Reading a minibinder interface on a MarR family regulator

A leucine sits partway along one helix of the target, a MarR family transcriptional regulator from Cryobacterium, with an aspartate and a serine one turn further on. This greasy side chain and its polar neighbours are a landmark for following a 64-residue minibinder through a series of mutations.

Target sequence: MADQVDRILEQWQAEKPELDVSPMAVIGRLSRTALAVDSRLAVTFARYGLDASVFDVLATLLRSGAPYRVSPAALARDAMISSSAVAQRLNKLQSRGLVSRAANPDDGRGTLVALTEAGRRLIDAALAPHVETERTLIAGLSREEQATLVGLLQRISAAAAHDT

Starting binder: SRILELIEEFEKKDMTPDQREQFELLKEAGKLQLKFMKKNGLVSEEDVKEAVQTYTRYFKAILF

Structure prediction before any mutation:
Amino acid sequence: MADQVDRILEQWQAEKPELDVSPMAVIGRLSRTALAVDSRLAVTFARYGLDASVFDVLATLLRSGAPYRVSPAALARDAMISSSAVAQRLNKLQSRGLVSRAANPDDGRGTLVALTEAGRRLIDAALAPHVETERTLIAGLSREEQATLVGLLQRISAAAAHDT
Amino acid sequence: SRILELIEEFEKKDMTPDQREQFELLKEAGKLQLKFMKKNGLVSEEDVKEAVQTYTRYFKAILF
Repeated sequence: MADQVDRILEQWQAEKPELDVSPMAVIGRLSRTALAVDSRLAVTFARYGLDASVFDVLATLLRSGAPYRVSPAALARDAMISSSAVAQRLNKLQSRGLVSRAANPDDGRGTLVALTEAGRRLIDAALAPHVETERTLIAGLSREEQATLVGLLQRISAAAAHDT
Repeated sequence: SRILELIEEFEKKDMTPDQREQFELLKEAGKLQLKFMKKNGLVSEEDVKEAVQTYTRYFKAILF
């Protein structure tokens, strides 16, 4: 997109000509791209009555394998959202009949969360269309470009995690 | 509702044809989300606030 990031960089170069703002070209575009991708995925999610976080919870349960049952703590680890956000999402999903809760037989104070049949059917139905939306977004990149991009993103992510 | 008010606010902004196309898709997504929230009868103030915040971010991404 020949675009808002270019204009922002031009404005910074005019106001602060002595400051090298070239890192903003990379990081600013990464940020805007992620949000643009999220907005396109939201279109597909909405068709199935989902949003990104609810989809993530259902997908995580599906990936855990039959009987599609995990502790809320394991779910929060795998879904990369806070434990309080997990509880809120689970309440909504249970009210919709998409997940269920039961006492954890191995932990008398804990619970297990499982996909219901309706939840399993819903995530099964949404998964291929979701992946197809993702495929469309990267279709303009060659296989080599995709591999390079994955590697570059991993390097940036590693740097962010180590606070270097 | 607040999502519909958000849509009306952004709909009046200047957009290129590509931005307009993306906006129309996202507008439909927002309306579908609202329909599902109402259908399930589980619309808390926190749920509405979160949806508005999310779609505000999405709409801004189209224009910026």

Nothing here is measured: the structures are computed, and the effect of each change is inferred from the predicted interface. Each trial mutates the parent sequence, meaning the best binder so far. At first this is the starting binder, which has no reliable placement on the target.

Q: In trial 1, would the binder bind better or worse after L32W, N40E and Y58H?

A: Neither; predicted binding is similar, and the parent stays. The variant does find a placement. Binder W32 lies against target V54, K92 and R96, binder E40 hydrogen-bonds to target N91, and binder H58 sits by target D38, S39 and A42, hydrogen-bonding to the serine. Plausible contacts alone do not guarantee a gain.

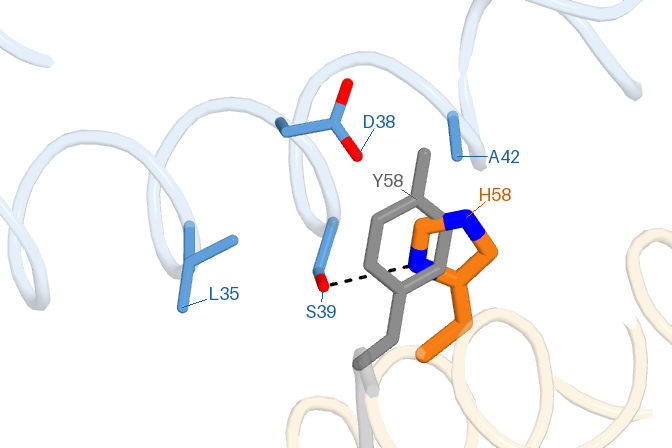
Y58H beside target L35, D38, S39 and A42, with the old side chain gray, the new one orange and target residues blue. Only one of the repeated predictions is pictured each time, with dashes for its possible hydrogen bonds; a bond that most other predictions lack is treated as absent in the text.

Q: Do F36H and Y58P, in trial 2, cost us anything in binding?

A: Yes, predicted binding falls. Neither parent nor variant docks reliably, so there are no contacts to compare. Proline in the binder's third helix may disrupt the backbone, but the more polar histidine in its second helix could also contribute.

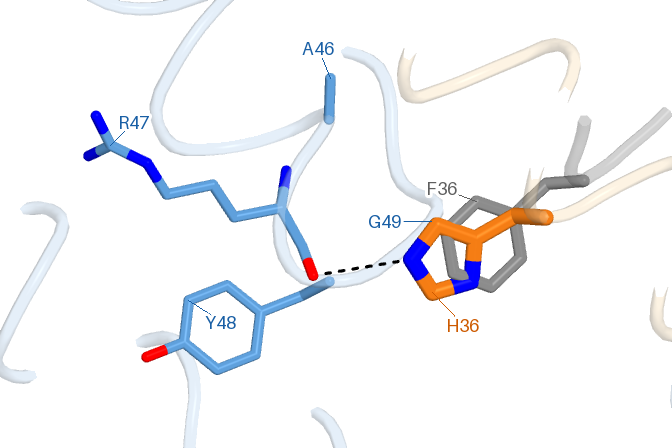
F36H near target A46, R47, Y48 and G49.

Q: Would A61R, in trial 3, strengthen the binder's grip?

A: No, modelled binding stays roughly where it was, and the mutation is not kept. Binder R61, in the third helix, rests against target L35 and forms a salt bridge with target D38. Arginine suits this pair, offering a hydrocarbon stem and a positive tip, yet brings no clear gain here.

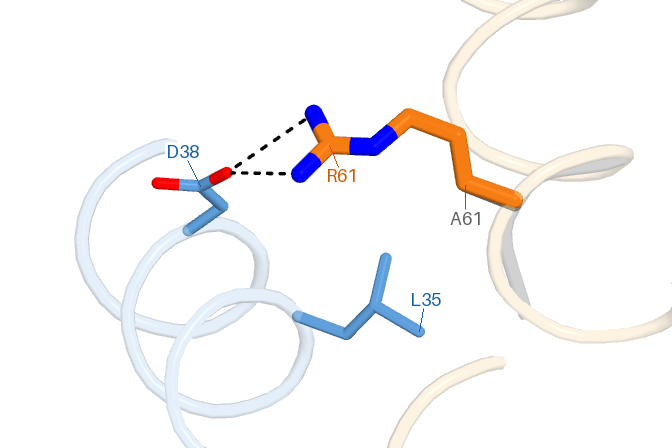
A61R with target L35 and D38, the old binder overlaid on the new pose.

Q: What do L26A and R57F, in trial 4, do to the strength of the complex?

A: They are predicted to weaken it. The binder's second helix loses hydrophobic bulk, and its third trades a charge for a ring. With both designs lacking a settled pose, contacts cannot tell us which matters.

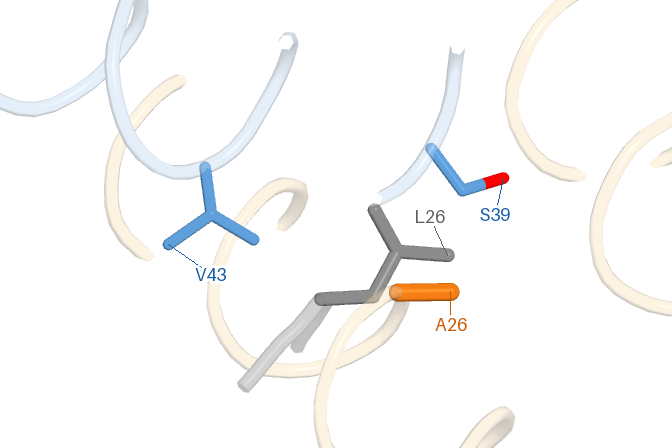
L26A near target S39 and V43.

Q: How would you characterise the effect of F36L and Y58N in trial 5?

A: Unfavourable: computed binding suffers. Both mutations replace an aromatic ring on the binder with something smaller. Lost packing surface is a possible cause, but there is again no dependable pose to check it against.

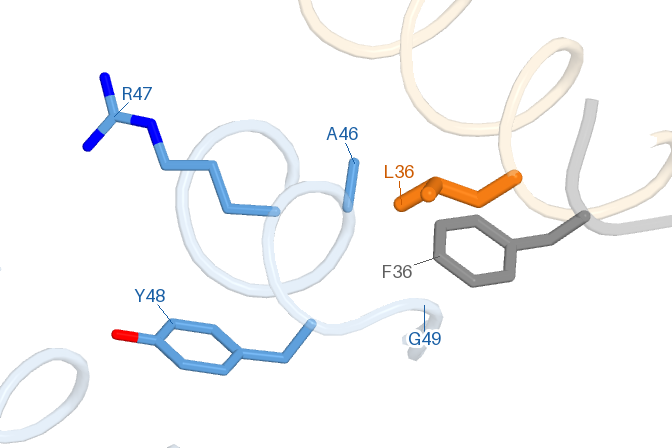
F36L near target A46, R47, Y48 and G49.

Q: In trial 6, would the binder bind better or worse after I62V?

A: Better, by prediction, and this becomes the parent sequence. Binder V62, near the end of the third helix, makes no lasting contact with the target, so contacts do not explain the gain. Removing a methyl group may alter how the binder's own helices fit together. The design now has a defined pose, with binder Y58 over target L35, D38, S39 and A42.

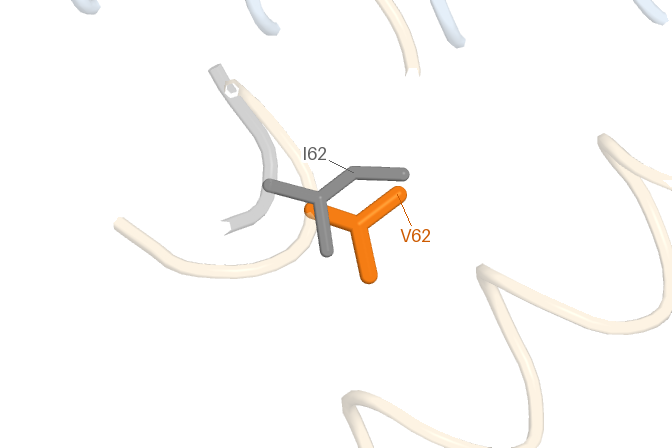
I62V, with no target residue near enough to be drawn.

Q: Do E46R, Y58Q and F64L, in trial 7, cost us anything in binding?

A: Yes, the modelled binding drops, and the pose becomes uncertain. In the parent, binder E46 only grazes target Q88, while binder Y58 covers the patch around target L35 and the terminal F64 meets target Q4, R32 and L35. Losing both rings seems a likelier cause than the charge reversal, though the three are not separated.

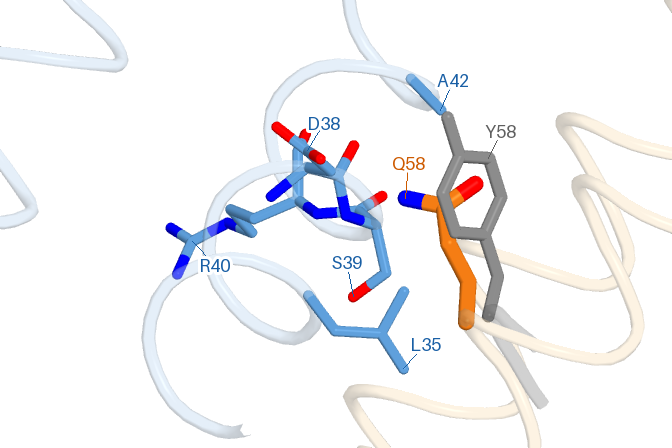
Y58Q overlaid on the parent's pose, with target L35, D38, S39, R40 and A42.

Q: Would Y58W, in trial 8, strengthen the grip?

A: No, the predicted grip is far weaker. Binder Y58 lies along the target helix from L35 to A42, whereas the tryptophan variant has no reliable placement. This single change suggests that being aromatic is not enough, and that the larger indole fits this surface poorly.

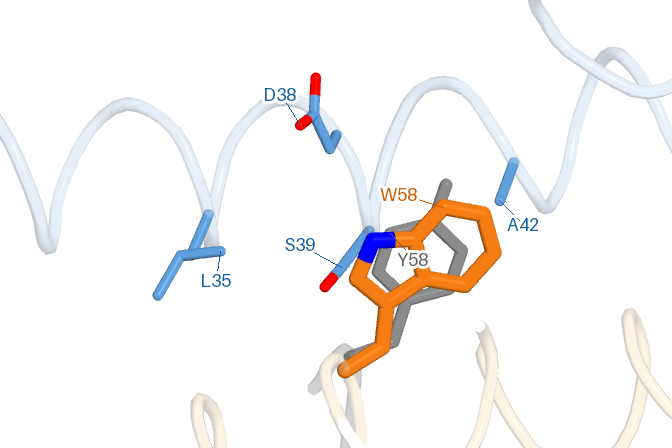
Y58W beside target L35, D38, S39 and A42.

Q: What do Q22L and Y58F, in trial 9, do to the complex?

A: They weaken it greatly in the prediction, and the pose is lost. Binder Q22 has no steady target partner in the parent. Phenylalanine keeps the ring of binder Y58 but drops its hydroxyl, which might suit the polar surroundings of target D38 and S39. No such hydrogen bond is seen, however, and Q22L may share the blame.

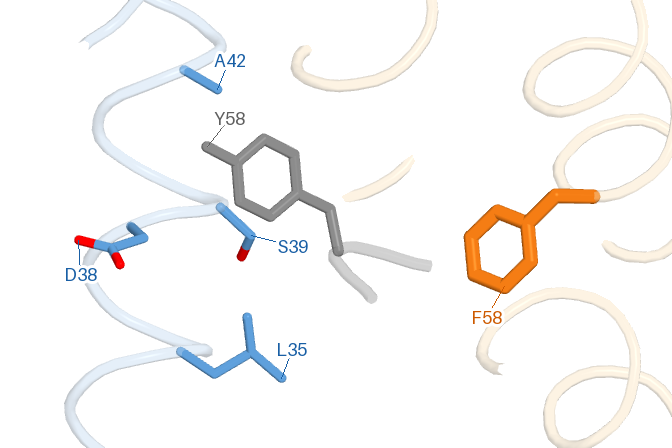
Y58F overlaid on the parent's pose, with target L35, D38, S39 and A42.

Q: How would you characterise L42W, E50Q and Y55L in trial 10?

A: Very unfavourable: predicted binding suffers badly, with no settled pose. In the parent, binder L42 reaches from a loop to target K92 and R96, binder E50 forms a salt bridge with target R89, and binder Y55 brushes target A42 and A46. Crowding at the loop, the lost charge or the lost ring could each contribute.

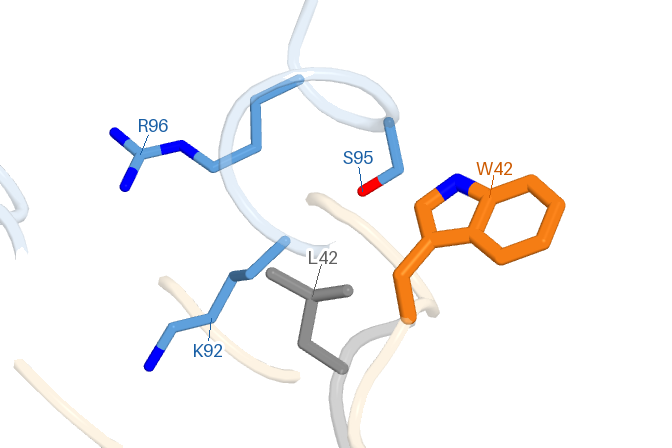
L42W with target K92, S95 and R96.

Q: In trial 11, would the binder bind better or worse after L32W, F36E and R57F?

A: Much worse, apparently; the prediction no longer places it reliably. The parent sets binder L32 against target A46, F36 against target G49 and R57 against target L35. Alanine and glycine allow close approach, so a charged glutamate may be a poor substitute for a flat ring. W32 appeared in trial 1 without a net loss, but in another setting.

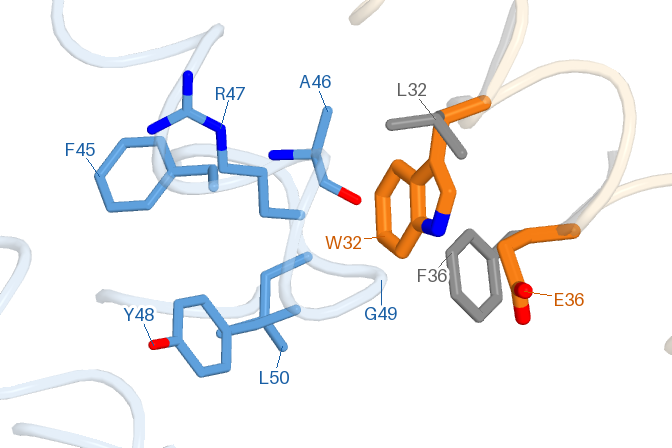
L32W and F36E overlaid on the parent's pose, with the target stretch from F45 to L50.

Q: Does L26F, in trial 12, cost us anything in binding?

A: Yes, expected binding declines. Binder L26, in the second helix, only skims target S39 and V43, and with phenylalanine there the pose becomes unreliable. The larger ring may not be accommodated in this parent's arrangement.

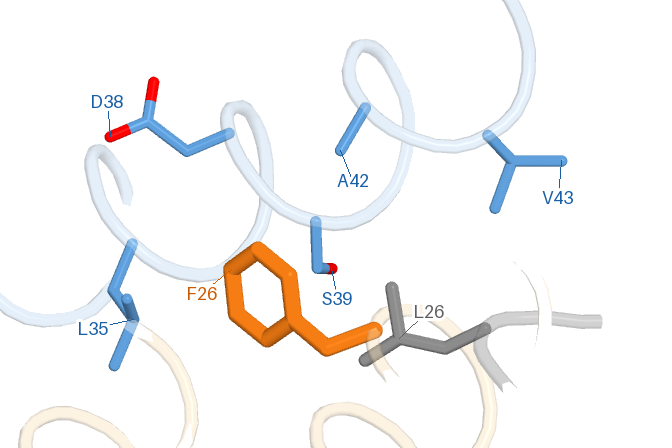
L26F with target L35, D38, S39, A42 and V43.

Q: Would R57Q, in trial 13, strengthen the grip?

A: No, it weakens the modelled grip and unsettles the pose. Binder R57 leans on target L35 in the parent. Glutamine is shorter and uncharged, so either reach or charge could matter, although the arginine shows no salt bridge to the target.

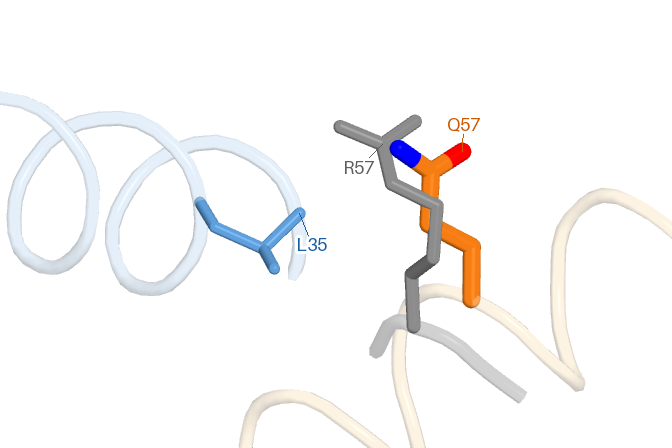
R57Q beside target L35.

Q: What do Q22I, L26F and A61R, in trial 14, do to the complex?

A: They are predicted to strengthen it greatly, and all three enter the parent sequence. The pose shifts. Binder I22 meets target L35 and A36, where Q22 had no steady contact. Binder F26 spreads over target L35, D38, S39 and A42, far beyond the leucine's light touch. Binder R61 keeps the alanine's contact with target L35 and adds a salt bridge to D38.

Elsewhere, binder L25 gains target S39 and R40, and binder D18 comes close to the like-charged target D3. Binder N40 leaves target R96, L42 leaves K92, and R57 leaves L35. L26F alone lowers predicted binding and A61R alone is neutral on the starting binder, so the mutations may cooperate to enclose target L35. Q22I is never tried alone, and the credit belongs to the set.

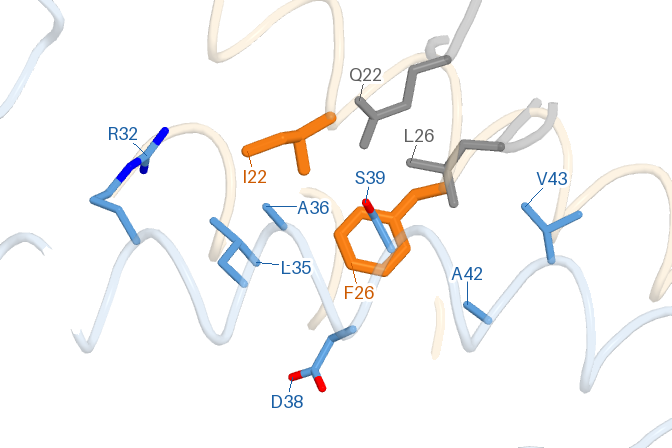
L26F and Q22I with target R32, L35, A36, D38, S39, A42 and V43.

Q: How would you characterise L42I, D47N and V62Q in trial 15?

A: Strongly unfavourable: computed binding drops sharply and the placement is lost. In the parent, binder L42 rests on target R96, D47 has no regular target partner, and V62 just reaches target R32 and L35. A differently branched loop residue or a polar group at binder position 62 could disturb the fit, but none is isolated.

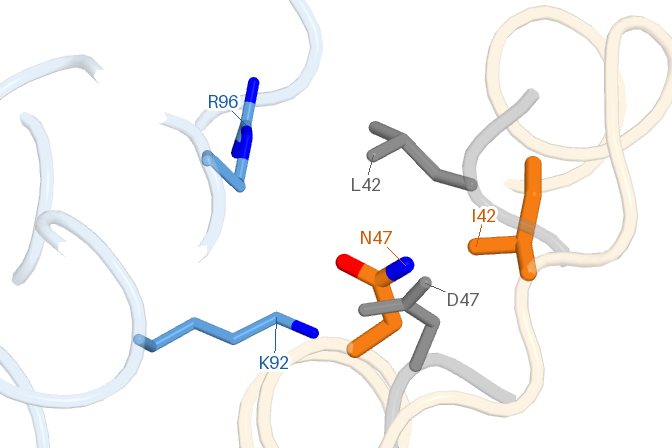
L42I and D47N overlaid on the parent's pose, with target K92 and R96.

Q: In trial 16, would the binder bind better or worse after L25V and E50L?

A: Better, the prediction says, and both join the parent sequence. Binder V25 keeps target S39 and R40 but gives up V43. Binder L50 lies against target K92, as the glutamate did, and binder Q33 gains target A46. The smaller valine may let the helices settle closer, or leucine may better suit the lysine's hydrocarbon stem.

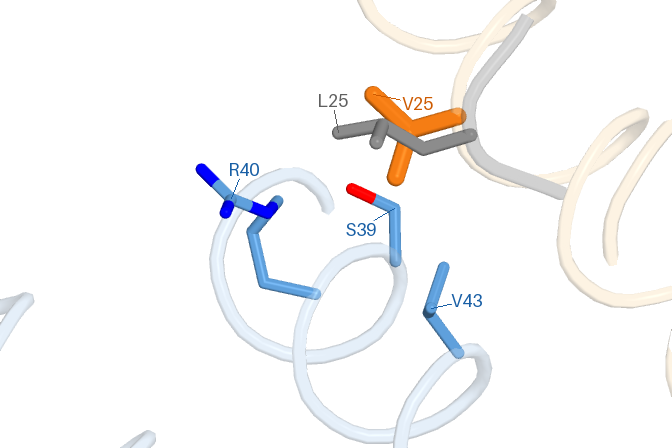
L25V with target S39, R40 and V43.

Q: Does Q33G, in trial 17, cost us anything in binding?

A: Yes, a great deal of predicted binding, along with the defined pose. Binder Q33 lies against target A46 and G49. Glycine removes that side chain and also tends to loosen helices, so both the contact and the binder's second helix may suffer.

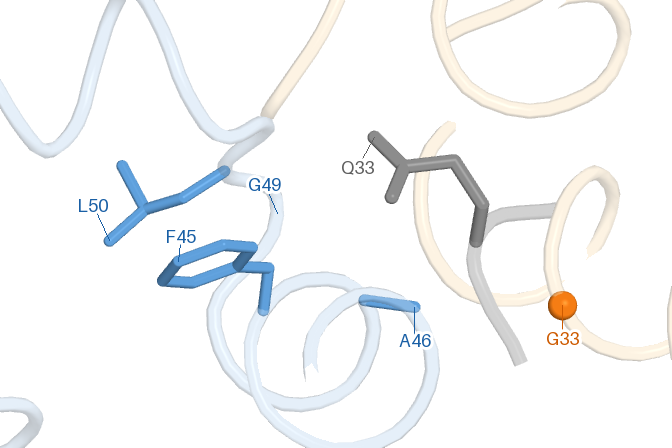
Q33G overlaid on the parent's pose, with target F45, A46, G49 and L50.

Q: Would L42D, in trial 18, strengthen the grip?

A: No, the modelled grip weakens. Binder L42 rests against target R96, but the aspartate makes no lasting target contact, and binder Q33 loses target A46. An opposite charge does not ensure a salt bridge; this arginine appears to be more useful as a packing surface.

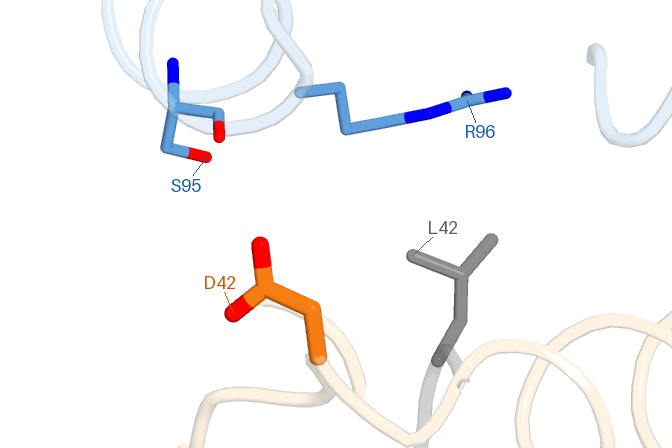
L42D near target S95 and R96.

Q: What do D18E and V25N, in trial 19, do to the complex?

A: Nothing notable in the prediction, so the parent stays. Binder D18's salt bridge with target R32 gives way to E18 touching target Q4 and hydrogen-bonding to its backbone. Binder N25 retains target S39 and R40 and adds a hydrogen bond to the serine. Binder Q33 and Y58 lose target A46 and A42, respectively. Gains and losses seem to balance.

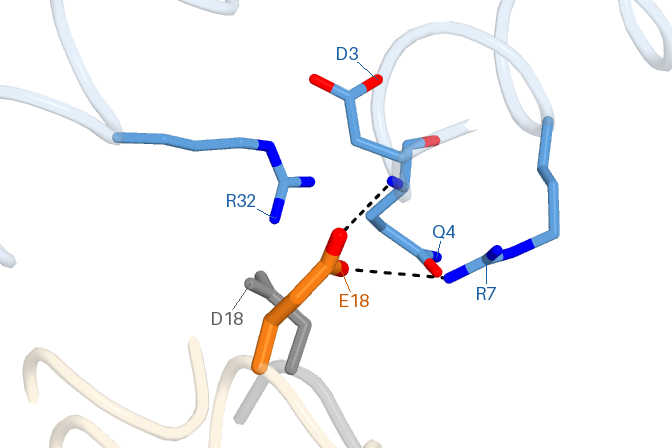
D18E with target D3, Q4, R7 and R32.

The best design overall comes from trial 16 and carries Q22I, L25V, L26F, E50L, A61R and I62V. It has a confidently modelled interface and is predicted to bind far better than the start.

Final binder: SRILELIEEFEKKDMTPDQREIFEVFKEAGKLQLKFMKKNGLVSEEDVKLAVQTYTRYFKRVLF

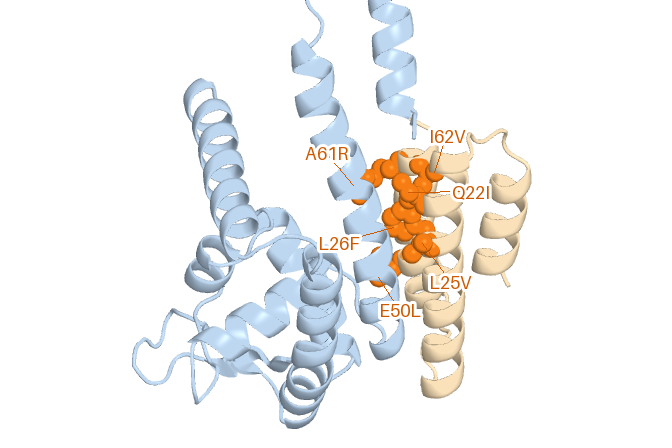
The final complex, with the target pale blue, the binder pale orange and side chains that differ from the start as orange spheres.

The predictions favour covering the target helix from L35 to A46. Around target L35, they favour a branched hydrophobic residue at binder position 22, a ring at 26 and an arginine at 61 that also reaches target D38, introduced together. Further along, binder E28 and A29 meet target V43, L32 and Q33 meet A46, and F36 lies over Y48 and G49. Leucines at binder positions 42 and 50 suit target R96 and K92. Valine is favoured at binder position 62 for reasons the contacts leave open, while positions 18 and 25 tolerate a paired change to glutamate and asparagine.

The predictions argue against glycine at binder position 33, aspartate at 42 and, in the earlier pose, tryptophan at 58, glutamine at 57 or phenylalanine at 26 without its partners. No variant replacing binder Y58 improves on its parent, so tyrosine remains the favoured choice there, against target A42.